Client: A glutamine on a helix sits in the middle of my site, on a PDZ domain-containing protein from starfish (Asteroidea).

The target sequence is MEECENDPRTRTLDVTLQGGAPWGFSVKGGSEHRCPLTIARIEPGGKASQSGALQVDDIILSINSVECEAHTEAIQLVKGSPDTLQLIIQRFVGPSVHLSGC

My 89-residue starting minibinder is EEEEEEEDEEDEEEFQLFLAMMRSKIGSLQEKIDKGKASASGVRRLYILIGIARQNYPGPESQARIDELRALLDAAAAAYVAKLAAKKQ

Predicted complex (target, then binder):
């Protein structure tokens, strides 16, 4: 149900990182914890930081065109990406809305 | 040397968590098939994850565990195809 049903304060973005691991970000959450799979940290000076295309708290929807919900799925998909890594993410872009829970 | 052992233990723990999650996802897929709610893309996604695991864990014991998952998924996929065929008749 990706049809922008749809908080108008969100964007779906296609992000591609190049150059191989390490990619310079970490992931938290996931279906194991009943919360969204999200970017936890962007390493200063790493590939994700230099790209500028990812931000902390971006919700990961897919990696390399594979929908993922579980943290362990994301780990495997990232580990299996030797040269390029494509993510589809959802990002809140409006006024701050903070929802606790993860 | 100690850091190498911790990384090996983390790799093995990651693999066991992945196997457990995949078994759970295949079970959930079977439930969706029984309810007529499964999709071809859901089946395909699980096959892709198995392929990724084969790349990530090339050792023969790991491959044997992945082969076991593949057999479970093949059985579910066969059930899915049978359900679709029955629905068309």
């Amino acid at each position: 149900m990706e049809e922008c049903e749809n908080d108008p304060r969100t964007r779906t973005l296609d992000v591609t990182l190049q150059g191989g691991a390490p990619w310079g970000f970490s992931v938290k959450g996931g279906s194991e914890h009943r919360c969204p799979l999200t970017i936890a940290r962007i390493e200063p000076g790493g590939k994700a930081s230099q790209s500028g295309a990812l931000q902390v708290d971006d919700i990961i929807l897919s990696i390399n065109s594979v929908e993922c919900e579980a943290h362990t799925e994301a780990i495997q998909l990232v580990k299996g990406s030797p040269d390029t890594l494509q993510l589809i993410i959802q990002r809140f872009v409006g006024p701050s809305v903070h929802l606790s829970g993860c | 040397e100690e850091e190498e052992e911790e990384e090996d233990e983390e790799d093995e723990e990651e693999f066991q968590l992945f196997l457990a999650m995949m078994r759970s996802k295949i079970g959930s897929l079977q439930e969706k098939i029984d309810k007529g709610k499964a999709s071809a893309s859901g089946v395909r996604r699980l096959y892709i994850l198995i392929g990724i695991a084969r790349q990530n864990y090339p050792g023969p014991e790991s491959q044997a565990r992945i082969d076991e998952l593949r057999a479970l998924l093949d059985a579910a996929a066969a059930a899915y195809v049978a359900k679709l065929a029955a629905k068309k008749q």

How does it meet that glutamine?

Consultant: Every structure and outcome here is a model's prediction, untested by experiment. The glutamine is target Q76, contacted by binder F18 in helix 1, I52 and N56 in helix 2, and Y57 in the following loop. I'll label target residues as such; all others are the binder's. Each candidate is compared with the template, the best design so far.

Client: What does N56→E + Y57→T do?

Consultant: Predicted affinity falls sharply. Both original side chains hydrogen-bond to target Q76, and the candidate has no reliable placement. Glutamate lacks the amide's hydrogen-bond donor and threonine lacks tyrosine's reach, so either could be responsible.

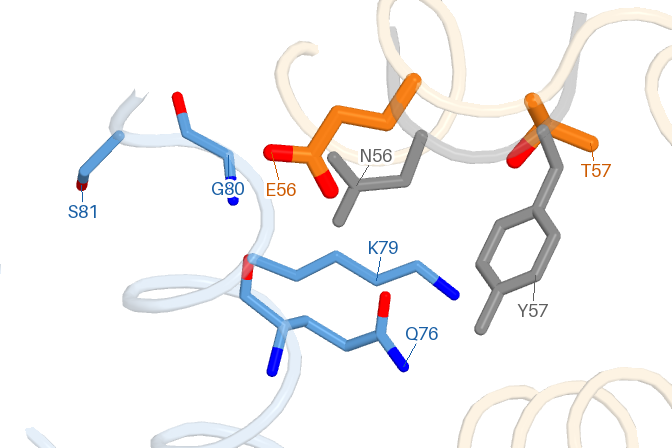
N56→E + Y57→T overlaid on the earlier pose near target Q76, K79, G80 and S81, with old side chains gray, new ones orange and target residues blue. In every panel, a dashed line is a polar contact in that particular model; a bond that most other predictions lack is treated as absent in the text.

Client: And R45→F + N56→R?

Consultant: It ranks far lower. R45 in helix 2 hydrogen-bonds to the backbone of target E67 and pairs with target E73, neither of which phenylalanine can do. N56's amide also disappears, and the uncertain docking leaves the blame unassigned.

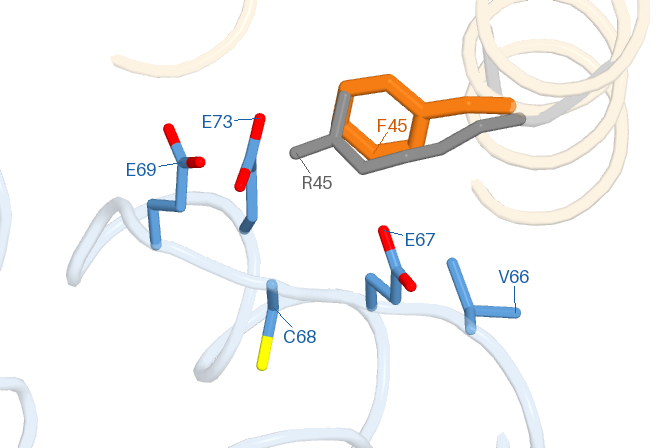
R45→F overlaid on the earlier pose, near target E67 and E73.

Client: What about S41→K + K83→A?

Consultant: Predicted affinity rises, and this becomes the template. S41 in helix 2 has no lasting contact, whereas lysine reaches target E67 to form a salt bridge, although E14's bridge to target K79 is lost. Position 83 in helix 3 has no lasting contact either way, so K41 is the likelier contributor, though it isn't isolated.

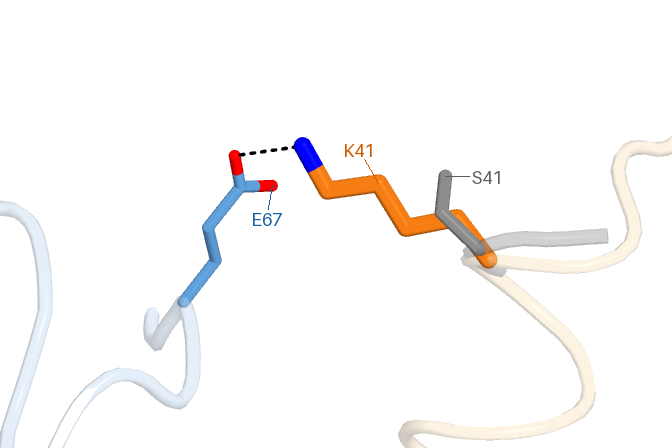
S41→K beside target E67.

Client: How does L17→A + D34→R fare?

Consultant: It ranks lower. In helix 1, position 17 only grazes target T72 before and after, and position 34 has no steady partner. E14 even regains its salt bridge, so the contacts don't explain the decline.

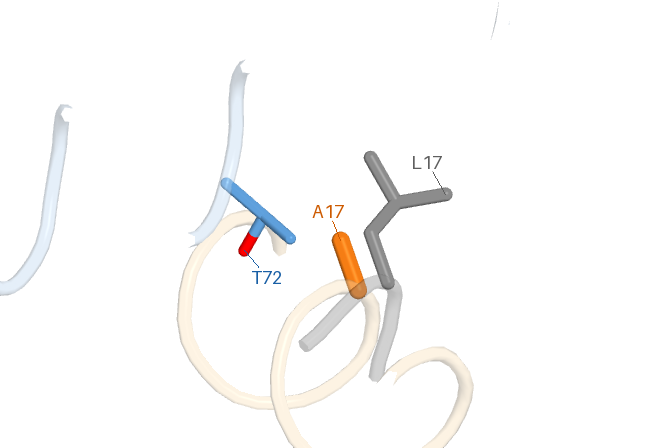
L17→A beside target T72.

Client: K25→N + N56→T?

Consultant: By the model, it is much less likely to bind. Neutral asparagine cannot reproduce the salt bridges from K25 in helix 1 to target E69 and E73, and threonine probably cannot match N56's hydrogen bonds to target Q76. No dependable arrangement emerges.

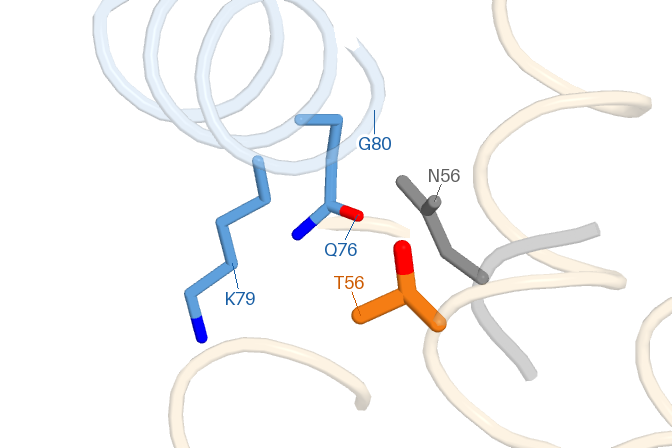
N56→T near target Q76, K79 and G80.

Client: What happens with E1→P + A64→R?

Consultant: The ranking is essentially unchanged, so the template stays. Neither the chain's first residue nor position 64 in helix 3 engages the target, before or after.

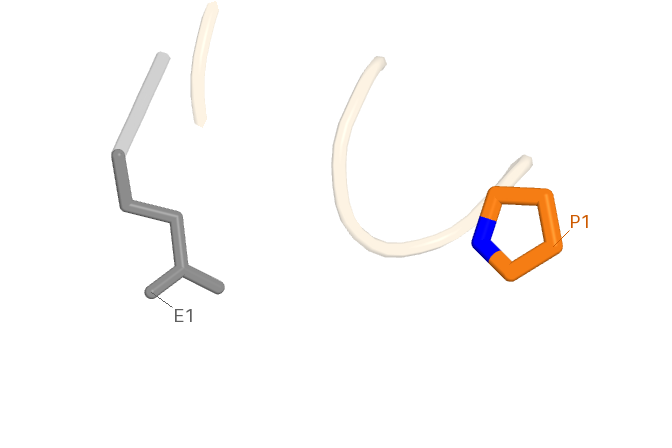
E1→P with the old binder overlaid on the new pose and no target residue nearby.

Client: And D11→W + F18→T?

Consultant: These are predicted to impair binding severely. In helix 1, D11 pairs with target K79, while F18 rests against target Q76 and has a backbone hydrogen bond with target T72. Losing the charge, the ring or both may be why the candidate cannot be placed reliably.

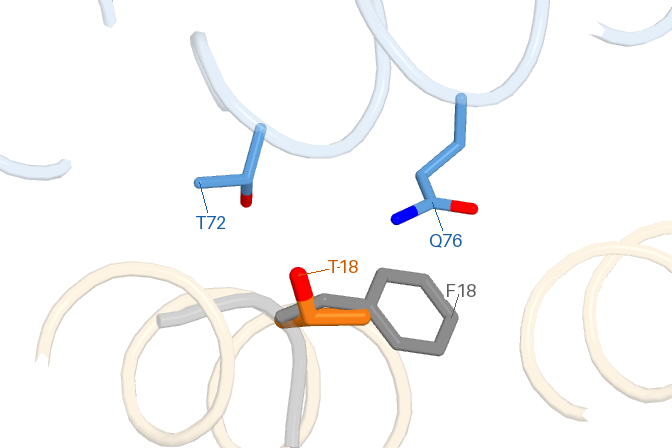
F18→T near target T72 and Q76.

Client: What about I48→W + L49→W?

Consultant: It ranks far lower. In helix 2, I48 skims target V66, and L49 lies against target E73 and L77. The tryptophans touch more, including target L77 from both positions, but I52 loses its packing and K41 its salt bridge. Their bulk seems to displace neighbours.

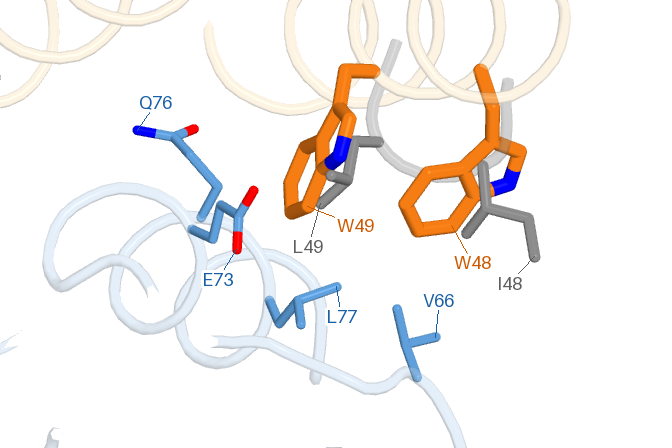
I48→W + L49→W near target V66, E73, Q76 and L77.

Client: E14→I + R45→Q?

Consultant: Predicted affinity drops steeply. Position 14 in helix 1 still touches target I75, and position 45 trades packing against target E67 for a hydrogen bond to its backbone. Those contacts explain little, though losing a positive charge beside an acidic patch may matter.

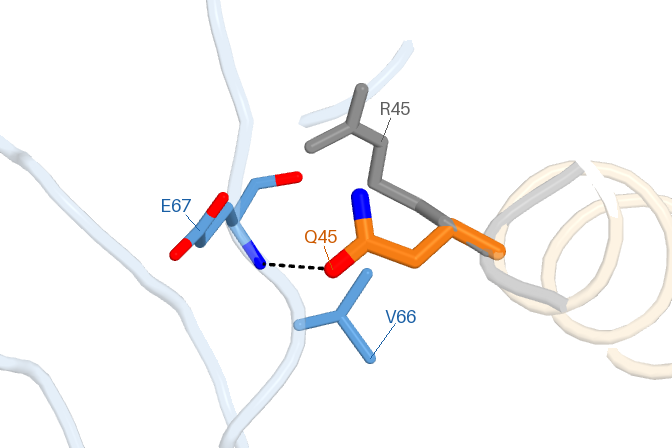
R45→Q near target V66 and E67.

Client: How about D11→S + I52→K?

Consultant: The model makes binding much less likely. Serine removes the charge facing target K79, and lysine puts one where I52 nestles against target Q76 and L77. Burying charge is usually costly, but without a trustworthy pose that remains an inference.

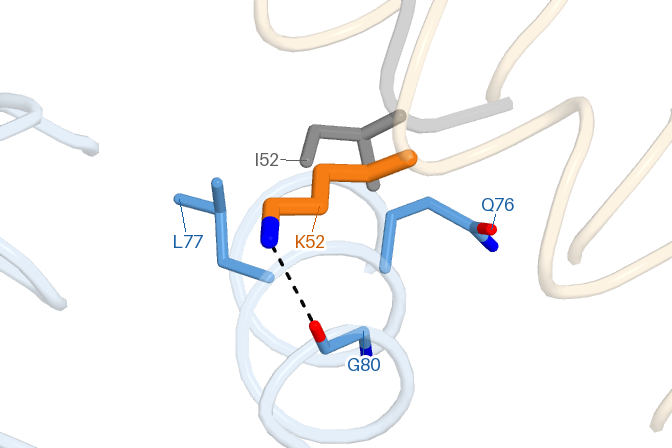
I52→K near target Q76, L77 and G80.

Client: And M21→D + I52→V?

Consultant: It ranks higher and becomes the template, keeping K41 and A83. M21 in helix 1 touches target E32, A70 and T72; aspartate instead meets target T72 and E73, despite sharing the latter's charge. Valine preserves the packing against target Q76 and L77. Smaller side chains may seat the helices more comfortably, but neither mutation can be credited alone.

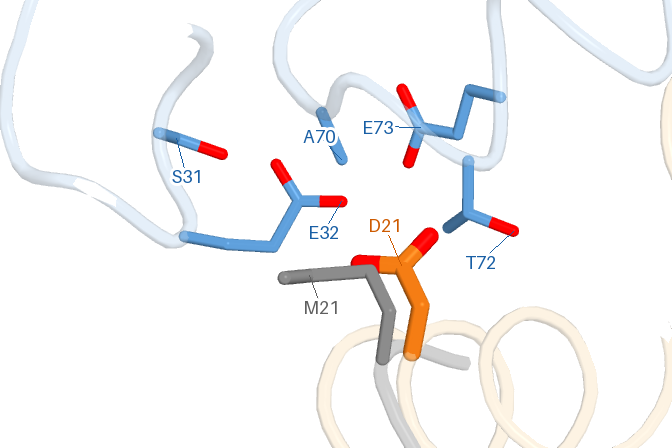
M21→D near target E32, A70, T72 and E73.

Client: L17→A + G27→A?

Consultant: Predicted affinity holds steady, and neither is kept. Position 17 still just brushes target T72, and position 27 in helix 1 has no steady partner. A new hydrogen bond from Q55 to the backbone of target G80 brings no evident benefit.

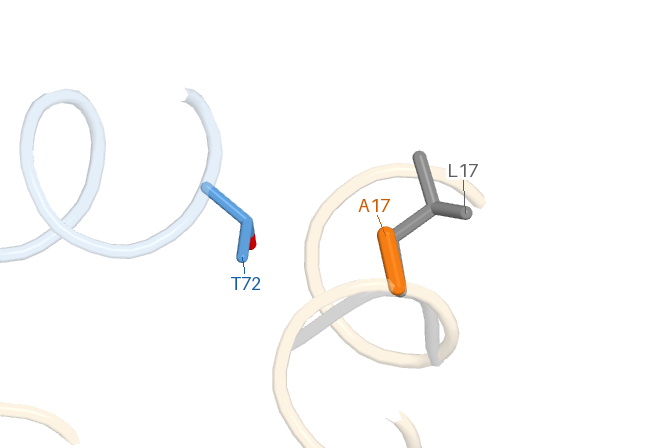
L17→A beside target T72.

Client: What does K25→H + K41→G do?

Consultant: It ranks about level, leaving the template in place. Histidine replaces K25's salt bridges with a hydrogen bond to target E73, and glycine gives up the bridge to target E67. That bridge therefore looks dispensable here, which tempers the earlier case for K41.

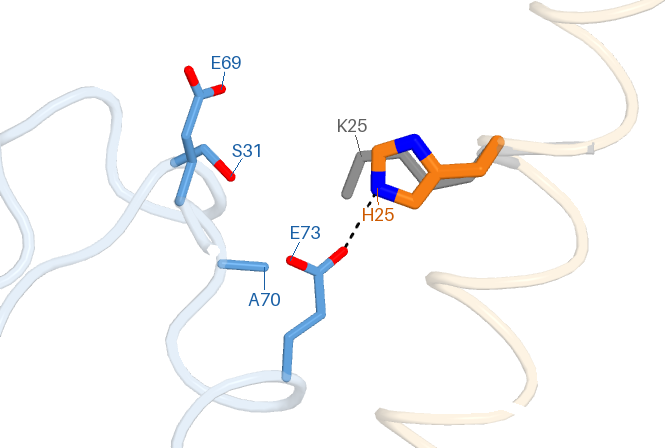
K25→H near target E69 and E73.

Client: And F18→Y + V52→I?

Consultant: The pair is predicted to impair binding greatly. Tyrosine only skims target T72 and Q76, which F18 contacts steadily, and isoleucine touches target Q76 but misses target L77. Since earlier templates accommodate I52, I suspect the added hydroxyl, though I52 could also suit D21 poorly.

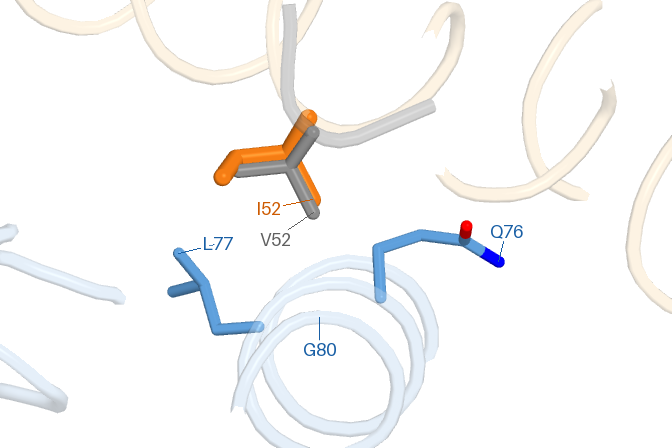
V52→I near target Q76, L77 and G80.

Client: K41→R + L49→I?

Consultant: Predicted affinity hardly moves, so the template stands. Arginine keeps the salt bridge to target E67, while isoleucine stays against target E73 and swaps target L77 for target V66. Preserving charge and aliphatic character seems sufficient.

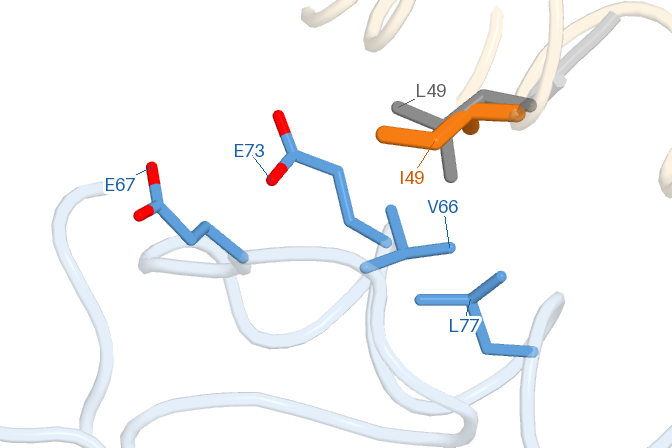
L49→I near target V66, E73 and L77.

Client: What about L49→K + Y57→F?

Consultant: It ranks far lower. Lysine brings charge to where L49 meets hydrophobic target L77, and phenylalanine lacks the hydroxyl of Y57, which hydrogen-bonds to target Q76 and K79. Either might explain why no convincing complex appears.

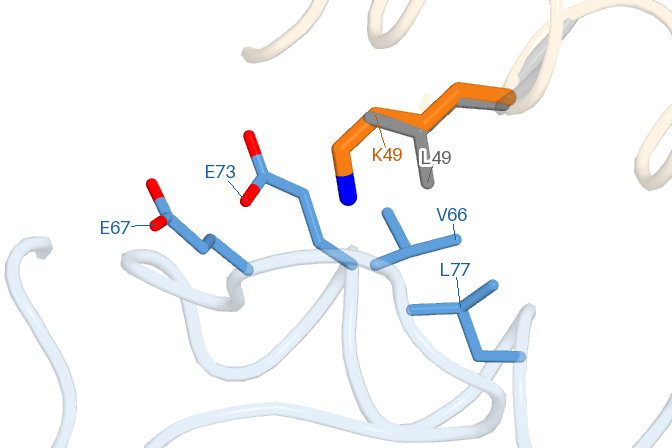
L49→K overlaid on the earlier pose, near target V66, E73 and L77.

Client: How does K25→R + R45→L fare?

Consultant: Binding becomes far less likely, by the model. Position 25 stays positive, but leucine cannot supply R45's salt bridge to target E73 or its hydrogen bond to the backbone of target E67. That points toward position 45, although the candidate's placement is unresolved.

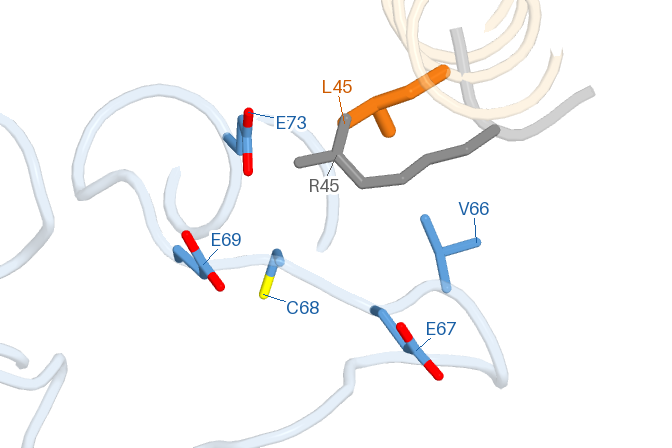
R45→L near target E67, E69 and E73.

Client: L17→F + D21→F?

Consultant: Predicted affinity falls. Position 17 remains marginal, while F21 removes the like-charge pairing and adds target A70 to its contacts with target T72 and E73. However, K25 loses its bridge to target E73, and F18 its backbone hydrogen bond with target T72. The ring may disturb these neighbours enough to outweigh gains elsewhere.

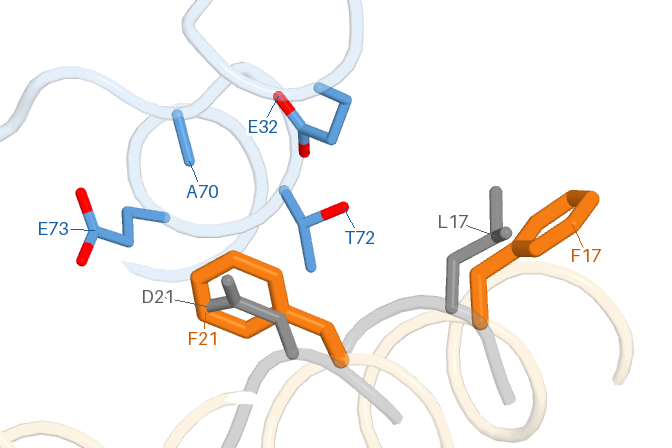
L17→F + D21→F near target E32, A70, T72 and E73.

Client: And L17→A + Q30→D?

Consultant: It ranks about the same and isn't adopted. Position 17 again grazes target T72, and position 30 in helix 1 has no lasting contact either way. D21 loses its packing against target E73 and nears acidic target E32, with little apparent consequence.

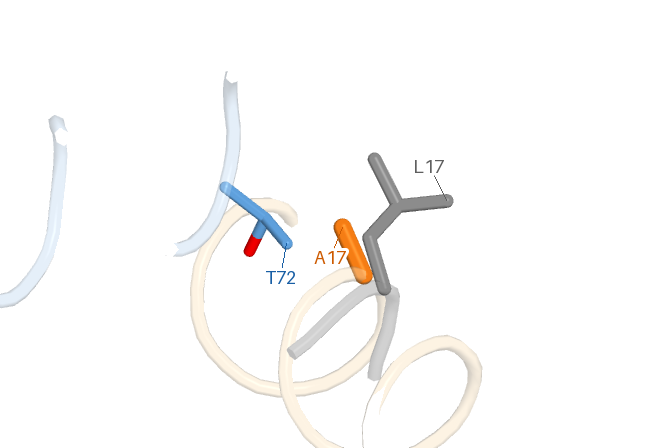
L17→A beside target T72.

Client: Which design is best overall?

Consultant: The one carrying M21→D + S41→K + I52→V + K83→A, which ranks far higher than the start and has a confidently predicted interface.

Its sequence is EEEEEEEDEEDEEEFQLFLADMRSKIGSLQEKIDKGKASAKGVRRLYILIGVARQNYPGPESQARIDELRALLDAAAAAYVAALAAKKQ

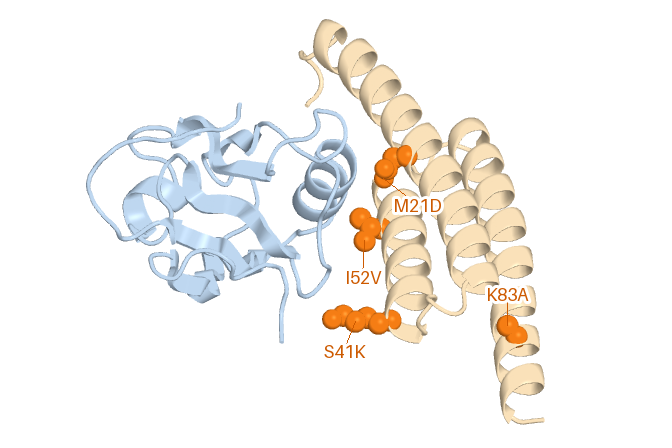
The final complex, with the target pale blue, the binder pale orange and side chains that differ from the start as orange spheres.

Client: So what does this target want from a binder?

Consultant: Because the mutations come in pairs, individual preferences are inferences. Around target Q76, the predictions favor F18's plain aromatic ring and hydrogen bonds from N56 and Y57. Beside target L77, they favor modest aliphatic side chains: leucine or isoleucine at 49, and valine at 52 together with a small aspartate at 21.

The target's acidic E67, E69 and E73 appear to suit arginine at 45 and a hydrogen-bond donor such as lysine or histidine at 25, with a positive charge at 41 optional. Acidic D11 complements target K79. The predictions argue against tryptophans at 48 and 49, a bulky ring at 21, lysine at 49 or 52, and giving up R45 or the hydrogen bonds to target Q76.